The starting design is a 74-residue helical minibinder that lies against an Lrp/AsnC family transcriptional regulator from Pseudomonadota.

Target: MDDLDRKLIAQLRLDGRMPVAMLAAKLDVSRGTIQKRLDKLINSNAIRGFTVRTREEIDTNILRAMMNIKTSGKKPAAIIKALNGLPEVVALYTTNGVWDYVAELRAETLADFDRVLREVRSIDGVATTETSLLLGSV

Starting binder: SDDEEIEAEIMLIIRIIIREGDEEGAKAALRALRNHPNRNTRFIRRAIRYLEVALIIWRFERRQRRRRRRRRRR

Co-folded model of the target and the binder:
């Protein structure tokens, strides 16, 4: 991945619908060059997809949280597989320090949120969790 | 508008209650919101949900701490 590819990705992070003509103008290359690079990045899975960001009031029924997870340290592949198997775990990160993982949680109901807390705790090797409710972006 | 300003102030109070772990304040706020005449509005339902989730999290983490203490004591 070269410097043009990085600049292209940076522009698309700001506006994923930016027209090819505008990308070409901003990056001072031909439209054909932009299309070729975009196709390469998508086909290589360097760009895995596009998404939308919405204002909080549009998604007011969605419960979002970050969960810190401490484990016993054995069989991390099994623990990661179990965590990623929970639909409410929308992202999972390894981290350094006192916690072993951070999970981003997204749940549509209070019952699902409560169930996820119990299911994570039930995973063999998970010792403790601390969960922070996300009240809104700033 | 005045409605938006009032909603922002209420959410600030709820955020403070939750951030500081004020469980009794959260229970009191929840009772007040559930009995509010406009409790079915989108804003009040959202405020209720935040308080309910916070109480669930605090209960879960309290039980977790008690189980860790029992294991230390055998």
């Amino acid at each position: 991945m070269d410097d043009l590819d990085r600049k292209l990705i940076a522009q698309l992070r700001l506006d994923g619908r930016m027209p090819v003509a505008m990308l070409a103008a901003k990056l001072d290359v031909s439209r054909g060059t932009i299309q070729k690079r975009l196709d390469k990045l998508i086909n290589s899975n360097a760009i895995r997809g596009f998404t939308v960001r919405t204002r909080e009031e549009i998604d007011t029924n969605i419960l979002r949280a970050m969960m810190n997870i401490k484990t016993s340290g054995k069989k991390p592949a099994a623990i990661i597989k179990a965590l990623n198997g929970l639909p409410e775990v929308v992202a999972l990160y390894t981290t350094n320090g006192v916690w072993d993982y951070v999970a981003e949680l997204r749940a549509e109901t209070l019952a699902d949120f409560d169930r996820v807390l119990r299911e994570v705790r039930s995973i063999d090797g998970v010792a403790t969790t601390e969960t922070s409710l996300l009240l809104g972006s700033v | 508008s005045d409605d938006e300003e009032i909603e922002a102030e209420i959410m600030l109070i709820i955020r403070i209650i939750i951030r500081e772990g004020d469980e009794e304040g959260a229970k009191a706020a929840l009772r007040a919101l559930r009995n509010h005449p406009n409790r079915n509005t989108r804003f009040i339902r959202r405020a209720i949900r935040y308080l309910e989730v916070a109480l669930i999290i605090w209960r879960f983490e309290r039980r977790q701490r008690r189980r860790r203490r029992r294991r230390r004591r055998r």

The binder's third helix supplies most of the interface. Its Tyr50, Val53, Ile56, Ile57 and Phe60 cover a hydrophobic patch formed by the target's Leu63, Leu110, Phe113, Leu117 and Leu133, while its Glu61 and Gln64 hydrogen bond to the backbone of a target strand. Every structure and outcome here is computed, and none is measured. Each variant is built on and compared with the best design so far, the incumbent, and substitutions are always in the binder.

Arg49 to Phe leaves predicted binding unchanged. Arginine's hydrogen bonds to the backbone of target Asn61 and Glu108 give way to ring contacts that extend to Thr109 and Leu110, apparently an even trade. The substitution is not kept.

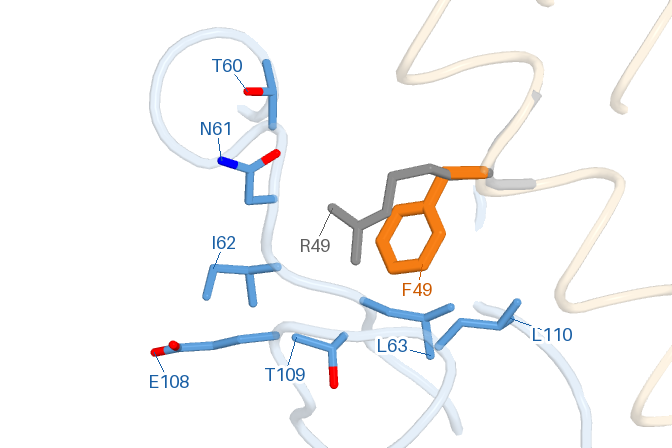
Arg49 to Phe near target Asn61, Leu63, Glu108 and Leu110, with the old side chain gray, the new one orange and the target's residues blue. Throughout, dashed lines are the polar contacts of just the one model drawn; some don't hold up in repeat predictions, and the text doesn't count them.

Arg49 to Leu, Arg63 to Glu and Arg66 to Gly together score far above the starting design and become the incumbent. Leu49 gives up the backbone bonds but reaches target Leu110. Glu63 forms a salt bridge with target Arg121, where arginine had no lasting contact, and position 66 stays off the interface. Better hydrophobic fit and charge pairing are both plausible, but their shares cannot be separated.

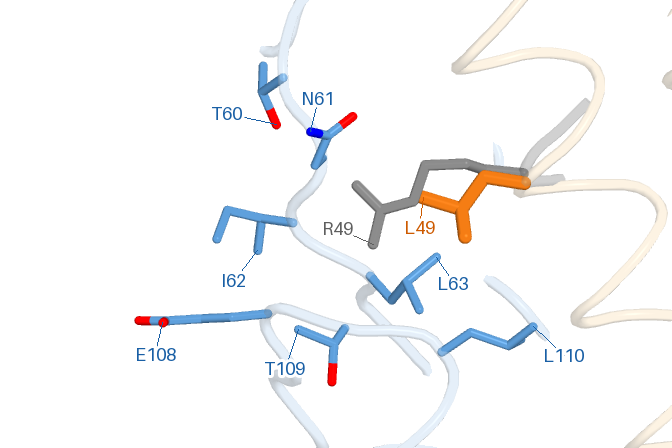
Arg49 to Leu beside target Asn61, Leu63 and Leu110.

With Arg46 to Glu, Leu49 to Val and Glu61 to Leu, the predicted effect is strongly negative. The variant cannot be placed reliably on the target, so its contacts are unknown. Previously, Arg46 touched target Thr60 and Glu61 bonded to the backbone of Thr131, a bond that leucine's side chain cannot make.

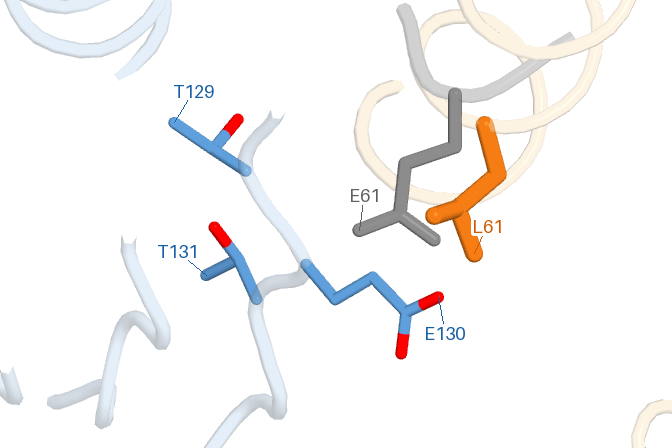
Glu61 to Leu by target Thr129, Glu130 and Thr131.

Glu52 to Gln scores level with the incumbent and is set aside. Both side chains rest against target Leu110, which suggests that the charge matters little here.

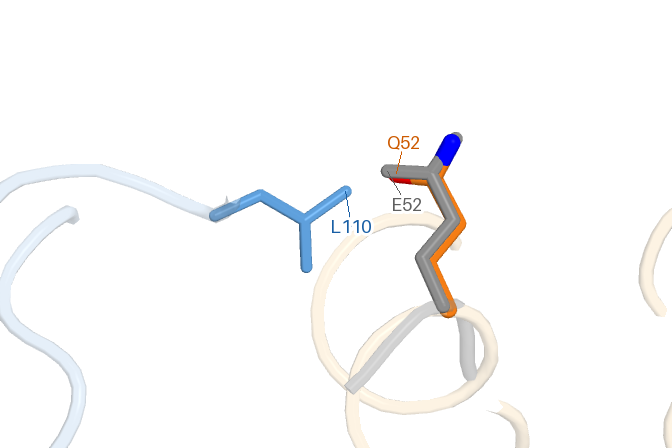
Glu52 to Gln next to target Leu110.

Arg42 to Met, Leu49 to Lys and Glu61 to Gln make a poorer predicted binder. Met42 loses a salt bridge to target Asp59, and Lys49 exchanges contact with Leu110 for backbone bonds to Asn61 and Glu108. Gln61 no longer bonds to target Thr131, and the binder's Gln64 and Arg68 lose their bonds to the same strand. That loosening may explain the decline.

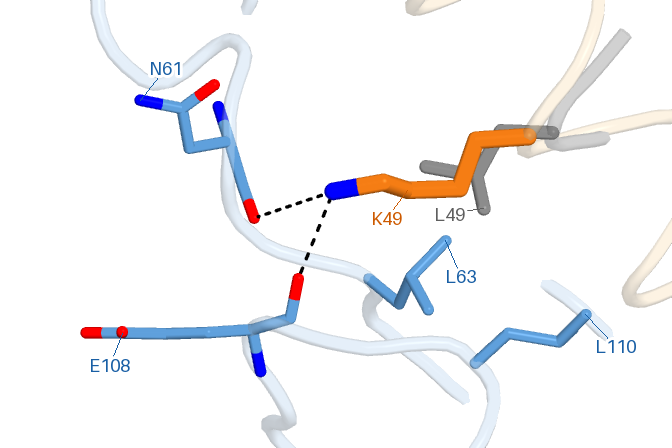
Leu49 to Lys among target Asn61, Leu63, Glu108 and Leu110.

Tyr50 to Leu is expected to enhance affinity and is carried forward. Leucine keeps the contacts with target Leu133 and Leu135 but gives up tyrosine's bond to the Leu135 backbone, while the binder's Arg46 gains a bond to the backbone of target Ile62. A smaller aliphatic side chain may let the helix settle more comfortably.

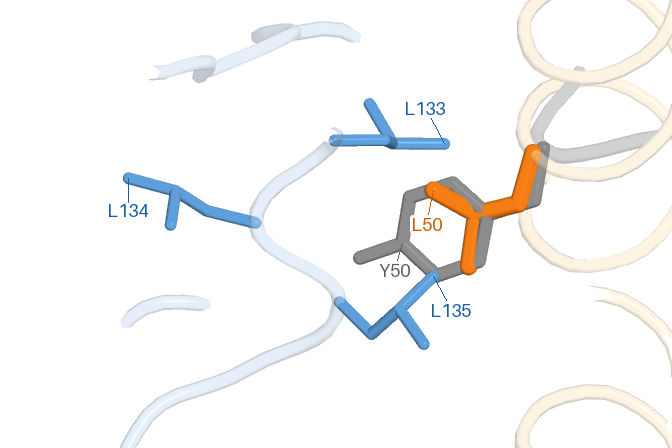
Tyr50 to Leu alongside target Leu133 and Leu135.

After Ala28 to Glu, Arg42 to Ala and Arg68 to Asp, predicted binding is unchanged, and the incumbent stands. Position 28 is off the interface, Ala42 loses contact with target Thr60, and Asp68 only grazes Thr128, to which arginine was hydrogen bonded. These outer contacts seem dispensable, although a salt bridge gained between binder Arg46 and target Glu56 may compensate.

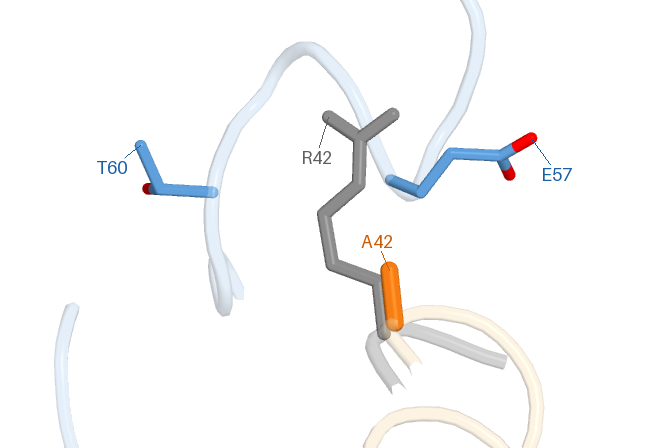
Arg42 to Ala near target Glu57 and Thr60.

Leu12 to Ala, Phe43 to Leu and Glu52 to Gln improve predicted binding and form the new incumbent. Position 12 makes no lasting target contact, Leu43 just brushes target Glu57, and Gln52 stays on Leu110. The contacts do not explain the gain. Since Gln52 alone was neutral earlier, the other substitutions or the combination may be responsible.

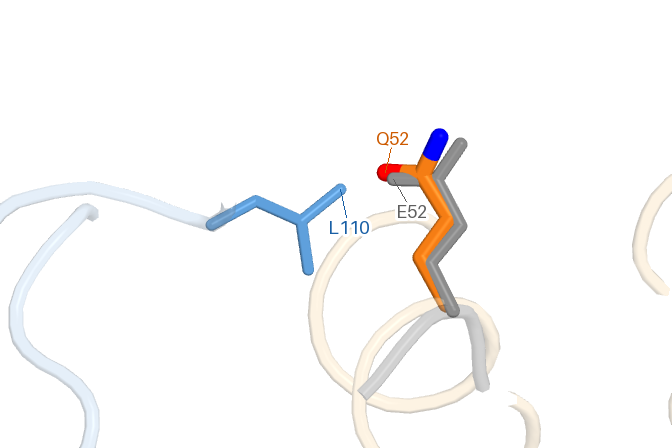
Glu52 to Gln against target Leu110.

Leu49 to Ile, Ile57 to Met and Phe60 to Val score far below the incumbent. Ile49 no longer reaches target Leu110, and the small Val60 loses Arg118. Met57 extends to target Ser132 and Leu133, while the binder's Glu61 loses contact with target Glu130. Altered shapes along the hydrophobic face probably spoil the fit, though no single substitution can be blamed.

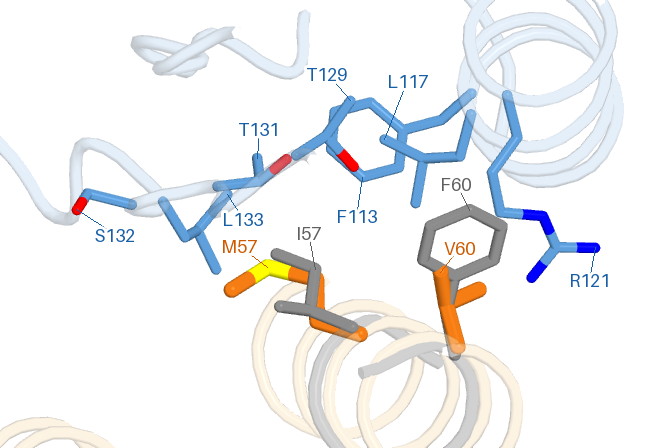
Ile57 to Met and Phe60 to Val near target Phe113, Leu117, Arg121, Thr131 and Leu133.

Ala28 to Glu on its own has a neutral predicted effect and is dropped. The position lies in the second helix, where neither side chain engages the target.

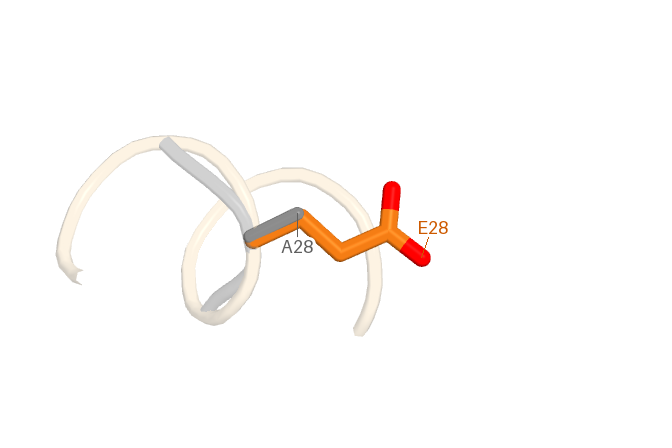
Ala28 to Glu, with no target residue close enough to draw.

Ile13 to Ser also leaves predicted binding unchanged and is not retained. This first-helix position loses hydrophobic bulk but has no lasting target contact to lose.

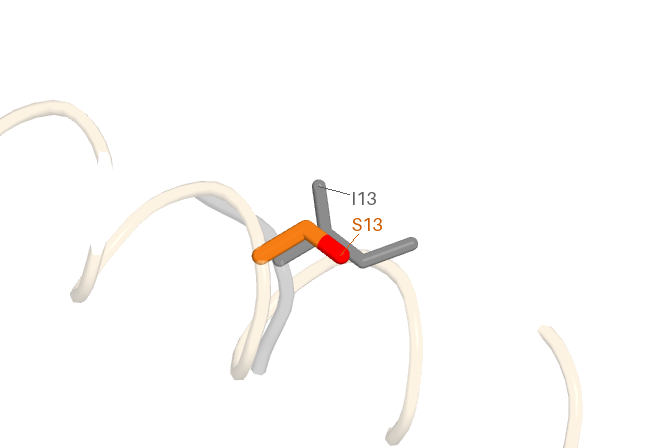
Ile13 to Ser, with no target residue nearby.

Asp2 to Pro scores about the same as the incumbent, which stays. The residue is away from the target at the start of the first helix, where proline is generally easy to accommodate.

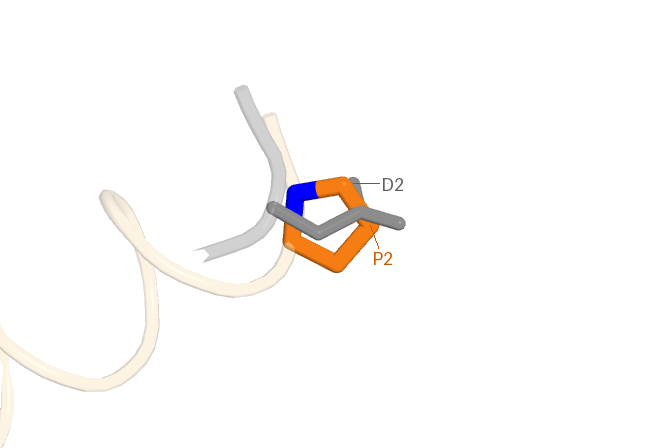
Asp2 to Pro, with no target residue in range.

Leu49 to Arg, Ile56 to Leu and Phe60 to Tyr give an equally good predicted binder and are not adopted. Arg49 loses target Leu110, and Leu56 shifts from Leu110 toward Phe113 and Leu117. Tyr60 keeps the ring's contacts and adds hydrogen bonding to target Asp114. Gains and losses may cancel.

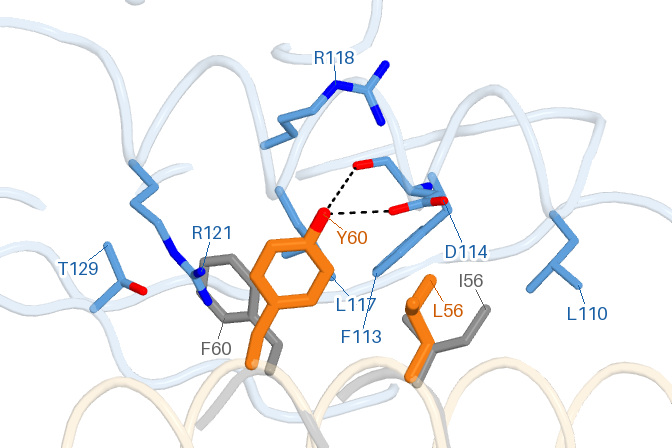
Phe60 to Tyr and Ile56 to Leu among target Leu110, Phe113, Asp114, Leu117, Arg118 and Arg121.

Arg46 to His, Ile57 to Tyr and Gln64 to Ala are expected to reduce affinity sharply. No dependable bound arrangement emerges, so any explanation rests on the old contacts. Histidine may be too short for arginine's bonds to target Glu56, Thr60 and Ile62. Tyrosine may crowd target Phe113 and Thr131, and alanine cannot reproduce glutamine's bond to the Thr129 backbone.

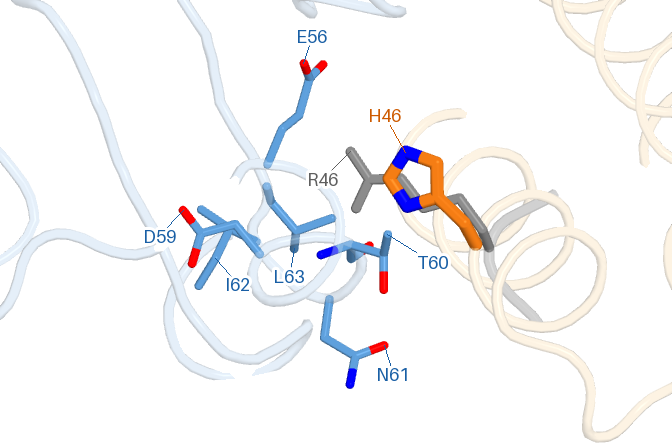
Arg46 to His near target Glu56, Thr60 and Ile62.

For Val53 to Ala the predicted effect is positive, and this variant becomes the incumbent. Alanine loses target Leu110 but still touches Leu63, Phe113 and Leu133. Farther along the helix, the binder's Glu63 regains its salt bridge to target Arg121, and Arg67 contacts the same residue. Removing bulk from the middle of the patch may let the helix lie closer.

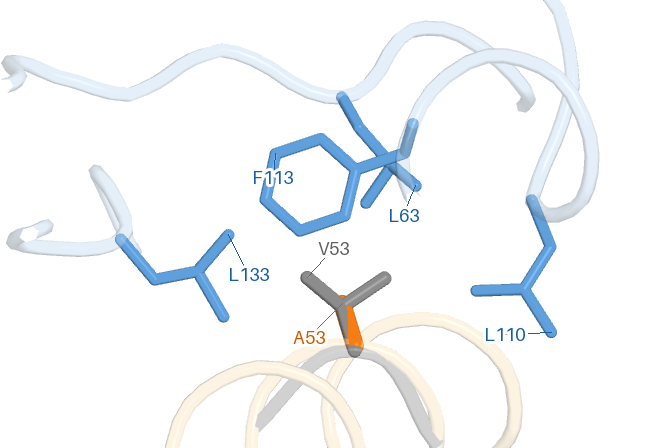
Val53 to Ala amid target Leu63, Leu110, Phe113 and Leu133.

Phe60 to Ile leaves predicted binding where it was and is not kept. Isoleucine still meets target Leu117, Arg118 and Arg121, so an aromatic ring appears unnecessary.

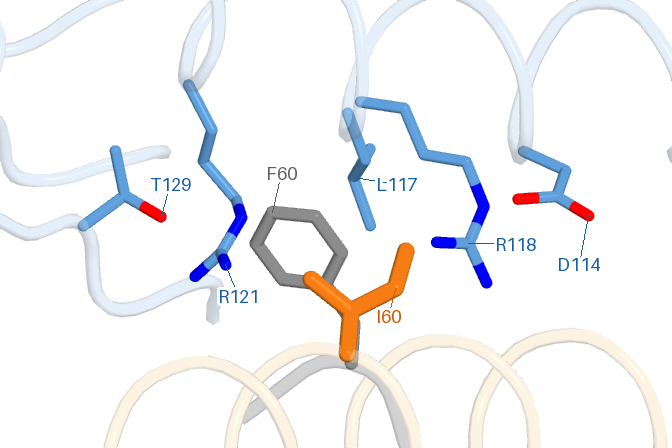
Phe60 to Ile facing target Leu117, Arg118 and Arg121.

Arg67 to Glu scores level with the incumbent and is passed over, even though it replaces a like-charge approach to target Arg121 with a salt bridge. The binder's Glu63 already pairs with that arginine, so another acid may add little.

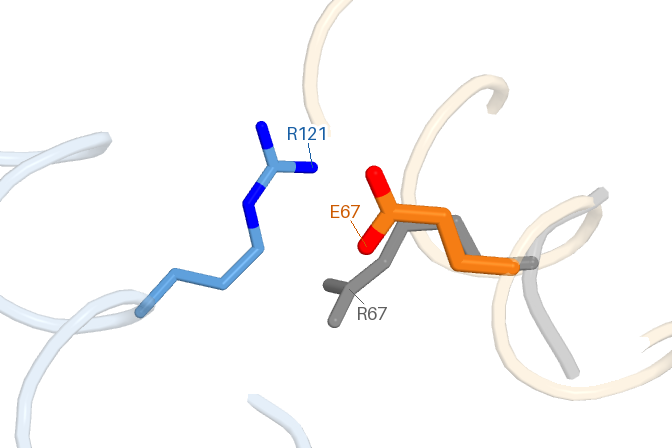
Arg67 to Glu beside target Arg121.

With Ile57 to Ser, Phe60 to Gly and Glu61 to Arg, predicted binding is greatly reduced. Ser57 loses target Phe113 and Leu133, Gly60 scarcely reaches Arg121, and the binder's Glu63 loses its salt bridge. Arg61 keeps the Thr131 backbone bond and pairs with target Glu130, so the loss of hydrophobic cover is the likelier cause.

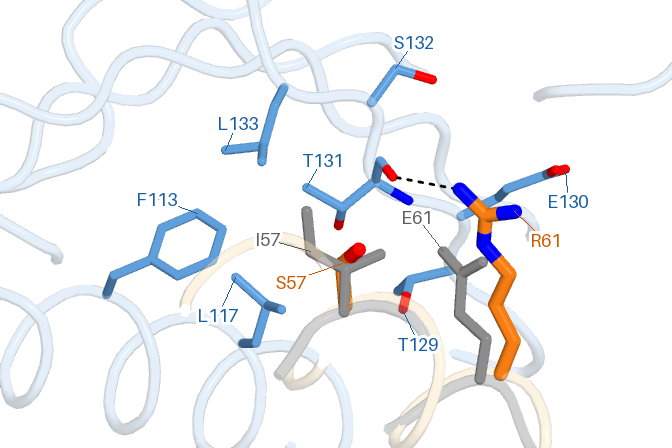
Glu61 to Arg and Ile57 to Ser near target Phe113, Leu117, Glu130, Thr131 and Leu133.

The best design overall is the Val53 to Ala variant, which also carries Ala12, Leu43, Leu49, Leu50, Gln52, Glu63 and Gly66. It scores far above the start, and its interface is predicted with confidence.

Final binder: SDDEEIEAEIMAIIRIIIREGDEEGAKAALRALRNHPNRNTRLIRRAILLLQAALIIWRFEREQRGRRRRRRRR

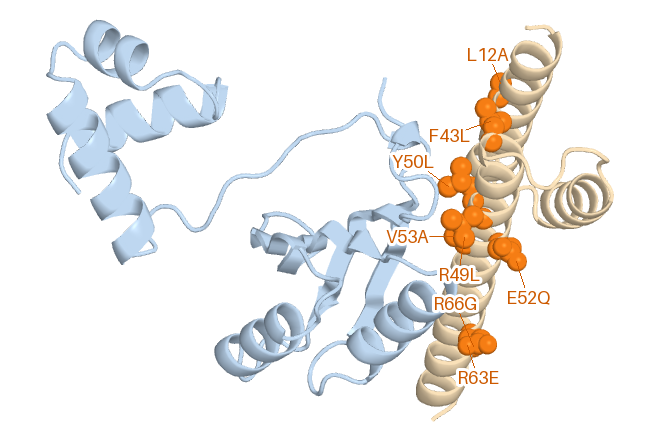
The final complex, with the target pale blue, the binder pale orange and the side chains that differ from the start as orange spheres.

The predictions favor a helix with a closely fitted hydrophobic face over the target's Leu63, Leu110, Phe113, Leu117 and Leu133. On the binder, the clearest preferences are leucine over tyrosine at 50 and alanine over valine at 53. Leucine at 49 and isoleucine at 56 and 57 complete that face, along with a sizeable hydrophobic residue, phenylalanine or isoleucine, at 60. Position 49 appears tolerant of different side chains.

Around this face, the favored designs keep Arg46 bonded to the target loop at Thr60 and Ile62, and Glu61 and Gln64 bonded to the strand at Thr131 and Thr129. An acid at binder position 63 suits the target's Arg118 and Arg121, while another at 67 brings no predicted benefit. The changes to avoid are shrinking binder positions 57 and 60 together and stripping away the polar anchors, though the evidence for both comes only from combined substitutions.